Engineering a Minibinder Against an LprI-like Domain

The target is a protein from Pseudomonadota that contains a lysozyme inhibitor LprI-like N-terminal domain. Its binding site combines helices and loops, with aromatic side chains, charges and exposed backbone.

Target sequence: MKRSILAAVIAFSVSPVAADSVYDKCIKQSDGTNTAWGQCGGDWLKRADNKLNAAWKKVYGGADGQTKTDLLAEQRLWNSYKESSCNFYANGDWGREGQVLHYPGCRASVIEARTKQLQEYDSFSPGP

The binder has 65 residues and presents two helices to this site.

Starting sequence: MTEAEILQEQKYQLLQRKRQEMRQADPDDPEARRRIRKEYRGRFDIMFDLVDAAVAADKAEAARQ

Predicted complex (target, then binder):
Amino acid sequence: MKRSILAAVIAFSVSPVAADSVYDKCIKQSDGTNTAWGQCGGDWLKRADNKLNAAWKKVYGGADGQTKTDLLAEQRLWNSYKESSCNFYANGDWGREGQVLHYPGCRASVIEARTKQLQEYDSFSPGP
Amino acid sequence: MTEAEILQEQKYQLLQRKRQEMRQADPDDPEARRRIRKEYRGRFDIMFDLVDAAVAADKAEAARQ
Repeated sequence: MKRSILAAVIAFSVSPVAADSVYDKCIKQSDGTNTAWGQCGGDWLKRADNKLNAAWKKVYGGADGQTKTDLLAEQRLWNSYKESSCNFYANGDWGREGQVLHYPGCRASVIEARTKQLQEYDSFSPGP
Repeated sequence: MTEAEILQEQKYQLLQRKRQEMRQADPDDPEARRRIRKEYRGRFDIMFDLVDAAVAADKAEAARQ
């Protein structure tokens, strides 16, 4: 039986900032301006936030006692990290590409990764 | 097809070309992706300016209607 060791070699196919088909369509259909591409990124971030909030409600709403306290403390620390994440792309050193493309894609990826963590937490929760 | 539409398509294709080069970059060469990012940053700065100017010109022409 051959081992799937090669499947564990995850080439970073996280291509640039675009892992979202709604975002790609927004970019392609826009007038191409800085503002329009920036709006596409902002819309992606809003959708990522909505999915995070849904995952949070499930795991937090199903928790009680010390688990609920610890989850809330963790989420507050994560939110502080998220608010600082990726800001370097928007600091001017990376040009308009940084501000318009790298920043929203980077932040959306941070939010999407947290959403997966919360969903994994929920999958380990014992039922009622 | 207007000048703005042609430039928008060229800018979109520039993005797709960069994505392809990033996918093909040697994962064992840490400088390969940095060189690609540096090269494309200048190209994007130009294309952002050209598209914005062409769209602004189209809006100015439409306002004279």

All structures and outcomes here come from computation, not experiment. Each round mutates the template, the best binder so far, which is replaced only when a variant improves on it.

Round 1 tests p.Leu15Met + p.Tyr40Arg + p.Arg41Glu + p.Asp52Asn. In the template, Leu15 rests on target Trp37, Tyr40 grazes target Glu97, Arg41 meets target Asp93 and Trp94, and Asp52 meets target Thr33 and Asn34. In the prediction, the set seems to hurt binding badly. No reliable complex emerges, and the loss cannot be traced to any one mutation.

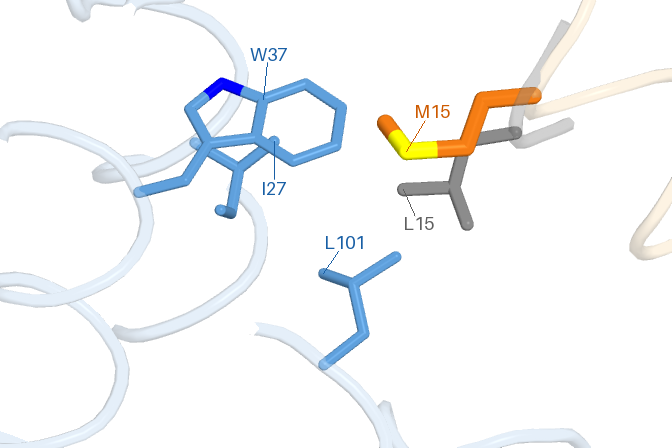
Mutation p.Leu15Met is overlaid on the template pose, old side chain gray and new orange, with target Ile27, Trp37 and Leu101 in blue. Here and below, any dashes link polar atoms that lie close in one sampled model; the description keeps to bonds found in a majority of the models.

Round 2 makes p.Phe48Gln in helix 2, where the ring lies against target Asn34, Trp37, Arg96 and Val100. The variant's predicted affinity is sharply decreased relative to the template. Its placement becomes uncertain, probably because a polar amide cannot replace a broad nonpolar ring on this surface.

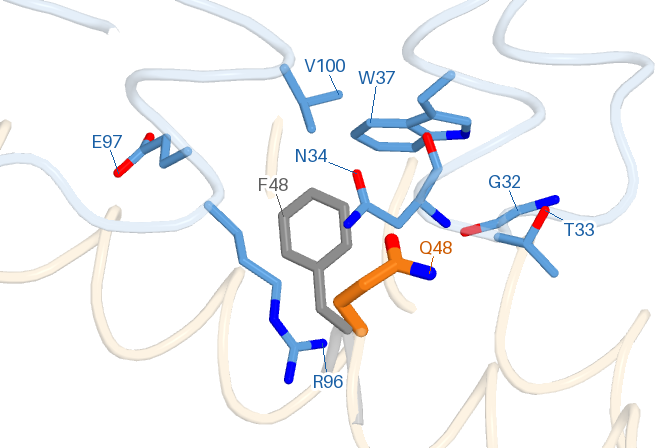
Mutation p.Phe48Gln is overlaid on the template pose near target Trp37, Arg96 and Val100.

Round 3 combines p.Tyr12Arg + p.Val51Ile. Tyr12 touches target Ile27 and Lys28, and Val51 touches target Gly32. Computed affinity turns out lower, with no dependable pose. Arginine may repel the target lysine, or isoleucine may crowd the glycine.

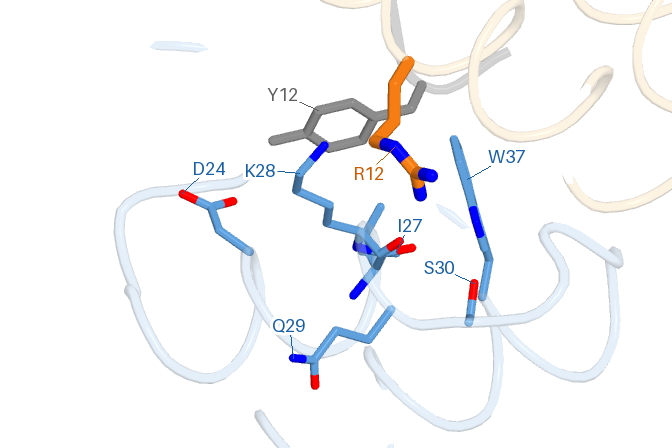
Mutation p.Tyr12Arg is overlaid on the template pose near target Ile27 and Lys28.

Round 4 evaluates p.Arg41Ser. Arg41 hydrogen-bonds to the backbone of target Asp93 and leans on target Trp94. The result is predicted to bind about as tightly as the template, which stays. Ser41 only brushes target Glu97, suggesting that the arginine's contacts are dispensable.

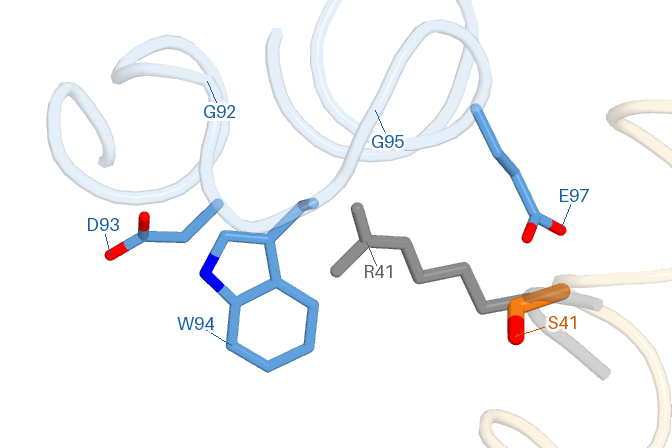
Mutation p.Arg41Ser appears with target Asp93, Trp94 and Glu97.

Round 5 tests p.Arg19Glu + p.Val55Glu. Arg19 forms a salt bridge with target Asp24, and Val55 lies against target Asp31 and Thr33. As modelled, the pair seems to hurt binding. The pose is unresolved, but placing carboxylates near target aspartates plausibly causes repulsion.

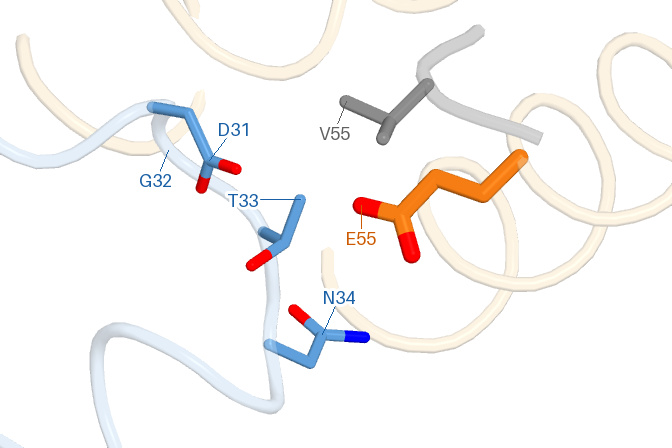
Mutation p.Val55Glu appears with target Asp31 and Thr33.

Round 6 makes p.Tyr12Phe + p.Arg19Ser + p.Arg41Tyr + p.Phe48Leu, at positions whose target partners include Ile27, Asp24, Trp94 and Trp37, respectively. Predicted affinity is greatly decreased, and no trustworthy complex results. Losing the Phe48 ring is a reasonable suspect, though not isolated here.

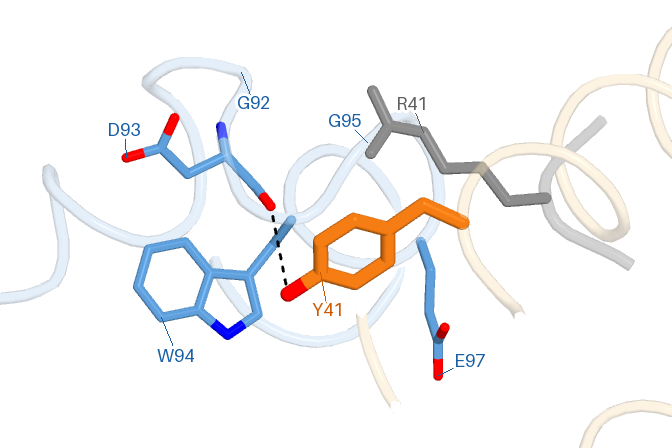
Mutation p.Arg41Tyr appears with target Asp93 and Trp94.

Round 7 combines p.Pro30His + p.Phe44Leu. Pro30 has no lasting target contact, while Phe44 lies on target Trp37, Glu97 and Leu101. Computed affinity turns out higher, and both mutations enter the template. Leu44 hardly reaches target Glu97, but binder Leu15 now meets target Glu97 and Leu101, and binder Lys18 settles against that glutamate. Some contacts vanish, including the bridge from binder Arg19 to target Asp24. The smaller leucine may let helix 1 reseat, although His30 could also contribute.

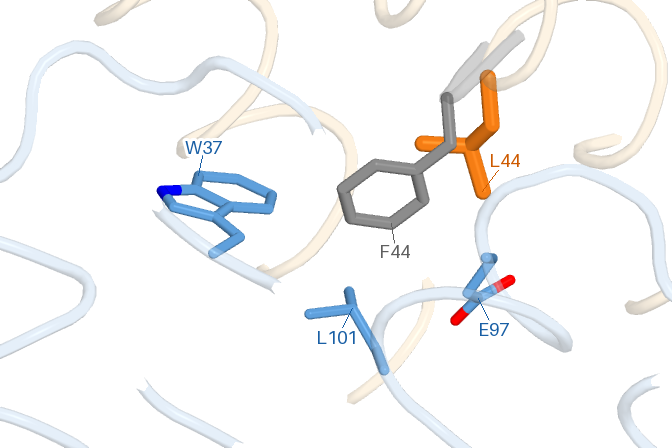
Mutation p.Phe44Leu appears with target Trp37, Glu97 and Leu101.

Round 8 evaluates p.Leu44Arg + p.Phe48Leu. Leu44 skims target Glu97, while Phe48 contacts target Trp37, Arg96, Glu97, Val100 and Leu101. The result is predicted to be a far looser binder, with no settled pose. Leucine may underfill the ring's space, and arginine may bring charge too near a nonpolar patch.

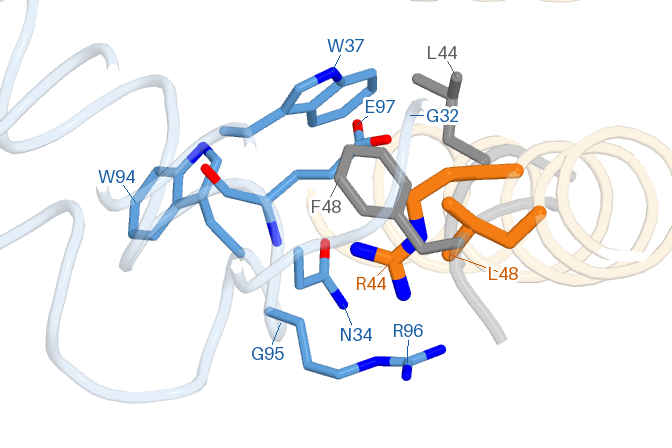
Mutations p.Leu44Arg + p.Phe48Leu appear with target Trp37, Arg96 and Glu97.

Round 9 tests p.Gln8Ile + p.Asp49Leu. Gln8 hydrogen-bonds to the backbone of target Asp31, and Asp49 forms a salt bridge with target Arg96. The pair seems to hurt predicted binding severely. The binder cannot be placed reliably, perhaps because neither hydrocarbon side chain can make those polar interactions.

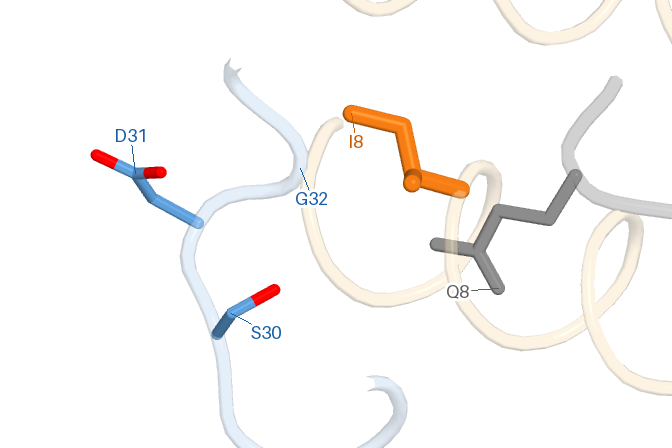
Mutation p.Gln8Ile appears with target Asp31 and Gly32.

Round 10 makes p.Tyr12Val, replacing the helix 1 ring that touches target Ile27 and Lys28. Predicted affinity is increased, and the variant becomes the template. Val12 contacts target Trp37 instead, so a compact nonpolar group may help enclose that tryptophan.

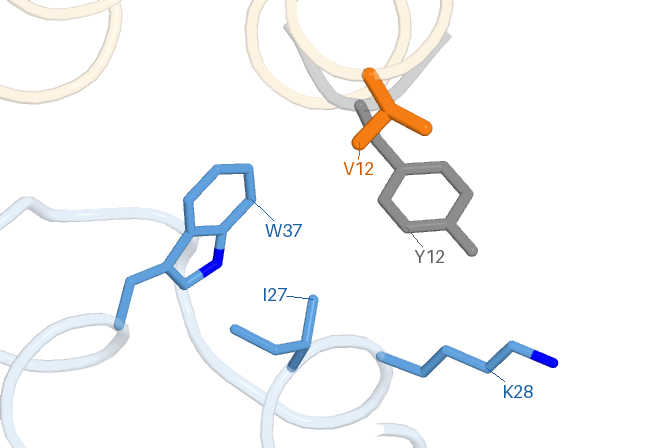
Mutation p.Tyr12Val appears with target Ile27, Lys28 and Trp37.

Round 11 combines p.Phe48Gln + p.Lys59Gln. Phe48 occupies the patch around target Trp37 and Val100, and Lys59 grazes target Asp31. Computed affinity turns out much lower, and the pose is uncertain. Given round 2, glutamine at position 48 probably suffices to explain this.

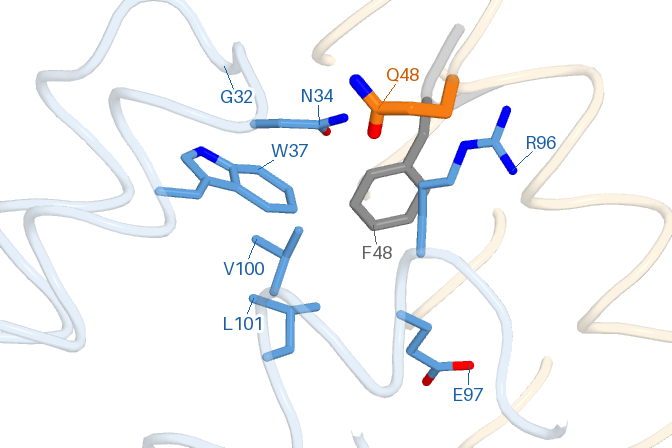
Mutation p.Phe48Gln is overlaid on the template pose near target Trp37, Val100 and Leu101.

Round 12 evaluates p.Lys18Asn + p.Phe48Lys. Lys18 forms a salt bridge with target Glu97, and Phe48 sits against target Trp37 and Arg96. The result is expected to bind far more loosely. No reliable structure is available, but the likely costs are a lost bridge, a lost ring and a positive charge beside the target arginine.

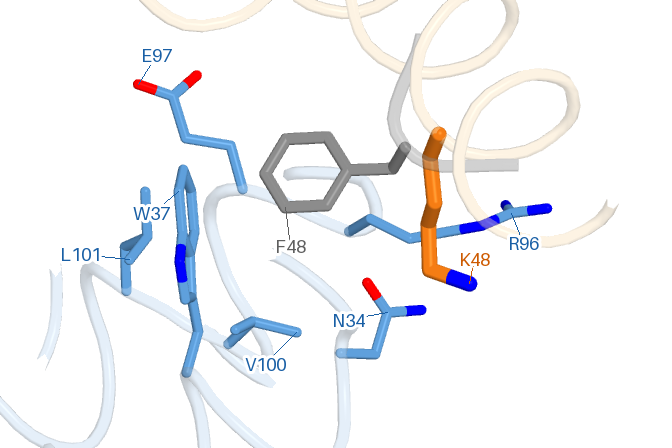
Mutation p.Phe48Lys is overlaid on the template pose near target Trp37, Arg96 and Glu97.

Round 13 tests p.Asp49Val + p.Val51Gln. Asp49 pairs with target Arg96, and Val51 rests on target Gly32. In the model, these mutations seem to hurt binding greatly, leaving no credible pose. Valine cannot keep the salt bridge and glutamine may fit the loop poorly, so either could be responsible.

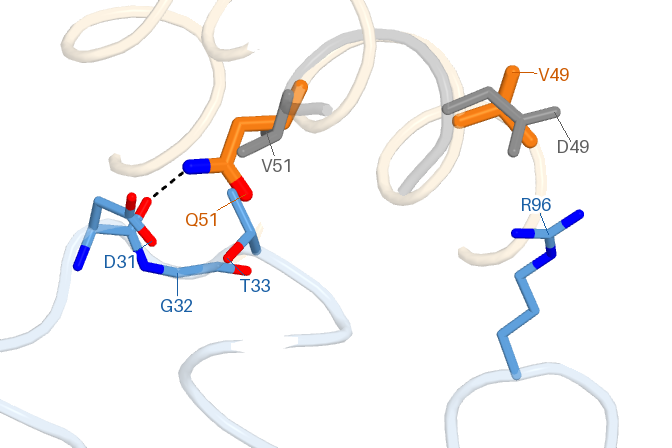
Mutations p.Asp49Val + p.Val51Gln appear with target Gly32 and Arg96.

Round 14 makes p.Gln8Thr + p.Ala57Arg. Gln8 now lies against target Gly32, while Ala57 has no persistent partner. Predicted affinity is increased, and both mutations are kept. Thr8 lightly brushes target Asp31, Gly32 and Trp37, and Arg57 finds no lasting contact, so the contacts do not explain the gain.

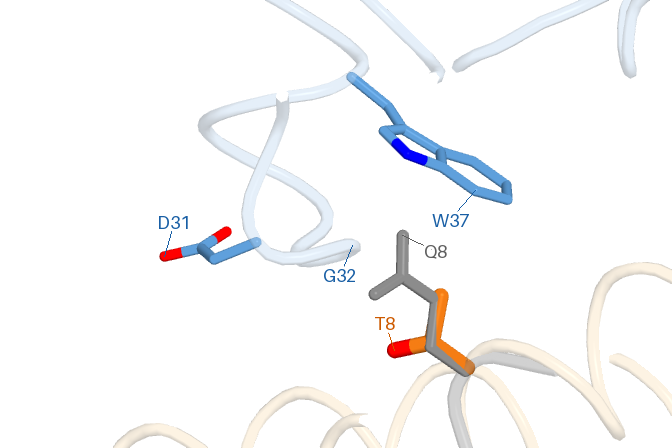
Mutation p.Gln8Thr appears near target Asp31, Gly32 and Trp37, with the old binder overlaid on the new pose.

Round 15 combines p.Gln24Glu + p.Arg41Lys + p.Gly42Pro + p.Ile46Arg. Of these positions only Arg41 consistently touches the target, at Trp94 and Gly95. Computed affinity turns out higher, and all four carry forward. Lys41 keeps those contacts and adds target Asp93. It may suit this loop better, though the other mutations could act through the binder's shape or charge.

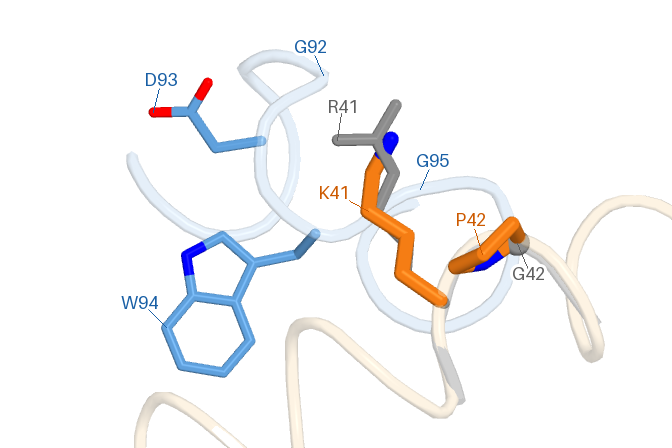
Mutations p.Arg41Lys + p.Gly42Pro appear with target Asp93, Trp94 and Gly95.

Round 16 evaluates p.Glu9Arg + p.Arg17Gln, at helix 1 positions lacking stable target contacts in the template. The result is predicted to be about as tight a binder, and is not kept. Neither new residue engages the target. Binder Leu15 and Gln16 gain contacts with target Val14 and Ser13, respectively, without evident benefit.

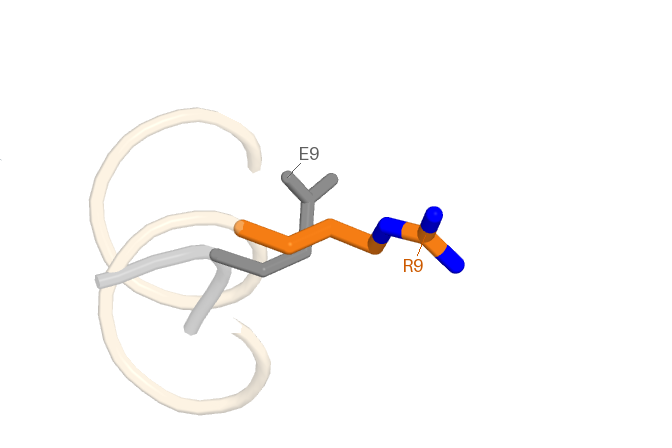
Mutation p.Glu9Arg appears with no target residue near enough to draw.

Round 17 tests p.Lys41Tyr + p.Val51Gln. Lys41 lies along target Asp93 to Gly95, and Val51 on target Gly32. The pair seems to hurt modelled binding badly. Yet Tyr41 hydrogen-bonds to target Trp94 and Glu97, and Gln51 to target Gly32 and Asn34. Meanwhile binder Asp45 loses its salt bridge with target Arg96, and binder Leu15 and Phe48 lose some packing. The new bonds may not repay those losses and the cost of shedding water.

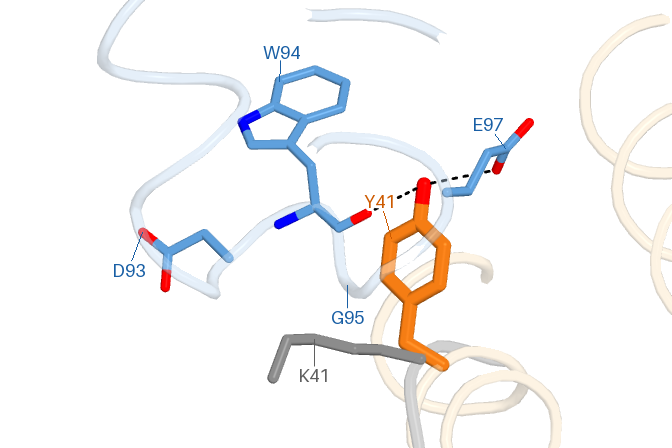
Mutation p.Lys41Tyr appears near target Trp94 and Glu97, with the old binder overlaid on the new pose.

Round 18 makes p.Val51Leu at the contact with target Gly32. Predicted affinity is decreased relative to the template. Leu51 only skims target Gly32, Thr33 and Asn34. Despite some gains elsewhere, binder Phe48 loses target Trp37, binder Asp52 loses target Thr33, and the bridge from binder Asp45 breaks. The longer side chain probably shifts helix 2.

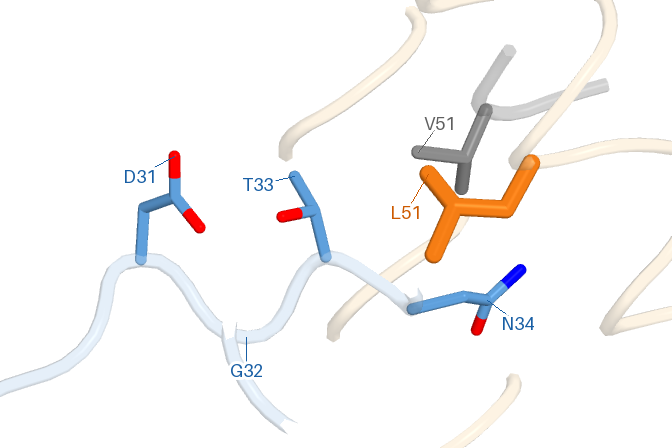
Mutation p.Val51Leu appears with target Gly32, Thr33 and Asn34.

The best design is the template from round 15, which has a confidently modelled interface and is predicted to bind far better than the start. It carries p.Gln8Thr + p.Tyr12Val + p.Gln24Glu + p.Pro30His + p.Arg41Lys + p.Gly42Pro + p.Phe44Leu + p.Ile46Arg + p.Ala57Arg.

Final sequence: MTEAEILTEQKVQLLQRKRQEMREADPDDHEARRRIRKEYKPRLDRMFDLVDAAVARDKAEAARQ

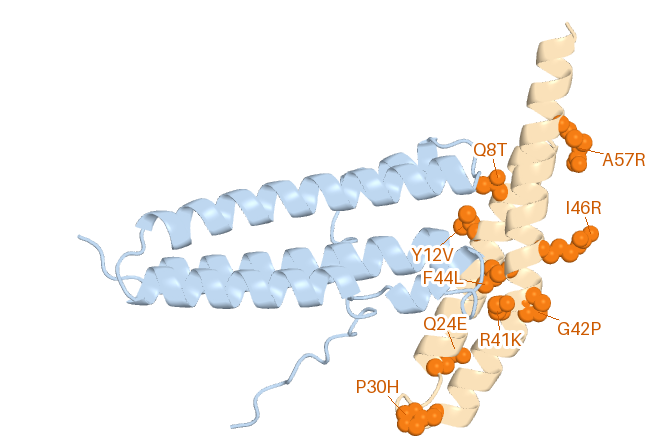
The final complex shows the target in pale blue and the binder in pale orange, with mutated side chains as orange spheres.

The predictions favor a nonpolar cluster around target Trp37, built from binder Val12, Leu15 and Phe48. Valine at position 12 is the only gain tied to a single mutation, and every variant lacking Phe48 fares far worse, though only glutamine is tested alone. Beside target Gly32 they favor the small Val51, since all variants with larger residues there lose ground. Leu44 and Lys41 belong to improved designs, but their individual value is unproven.

Around this core, the favored design matches charges, with binder Lys18 facing target Glu97 and binder Asp45 and Asp49 facing target Arg96. Binder Lys11 and Asp52 hydrogen-bond to the target backbone at Gly32 and Asn34. The predictions argue against removing the central ring or enlarging position 51 and, less directly, against giving up those salt bridges or adding hydrogen bonds at the expense of packing.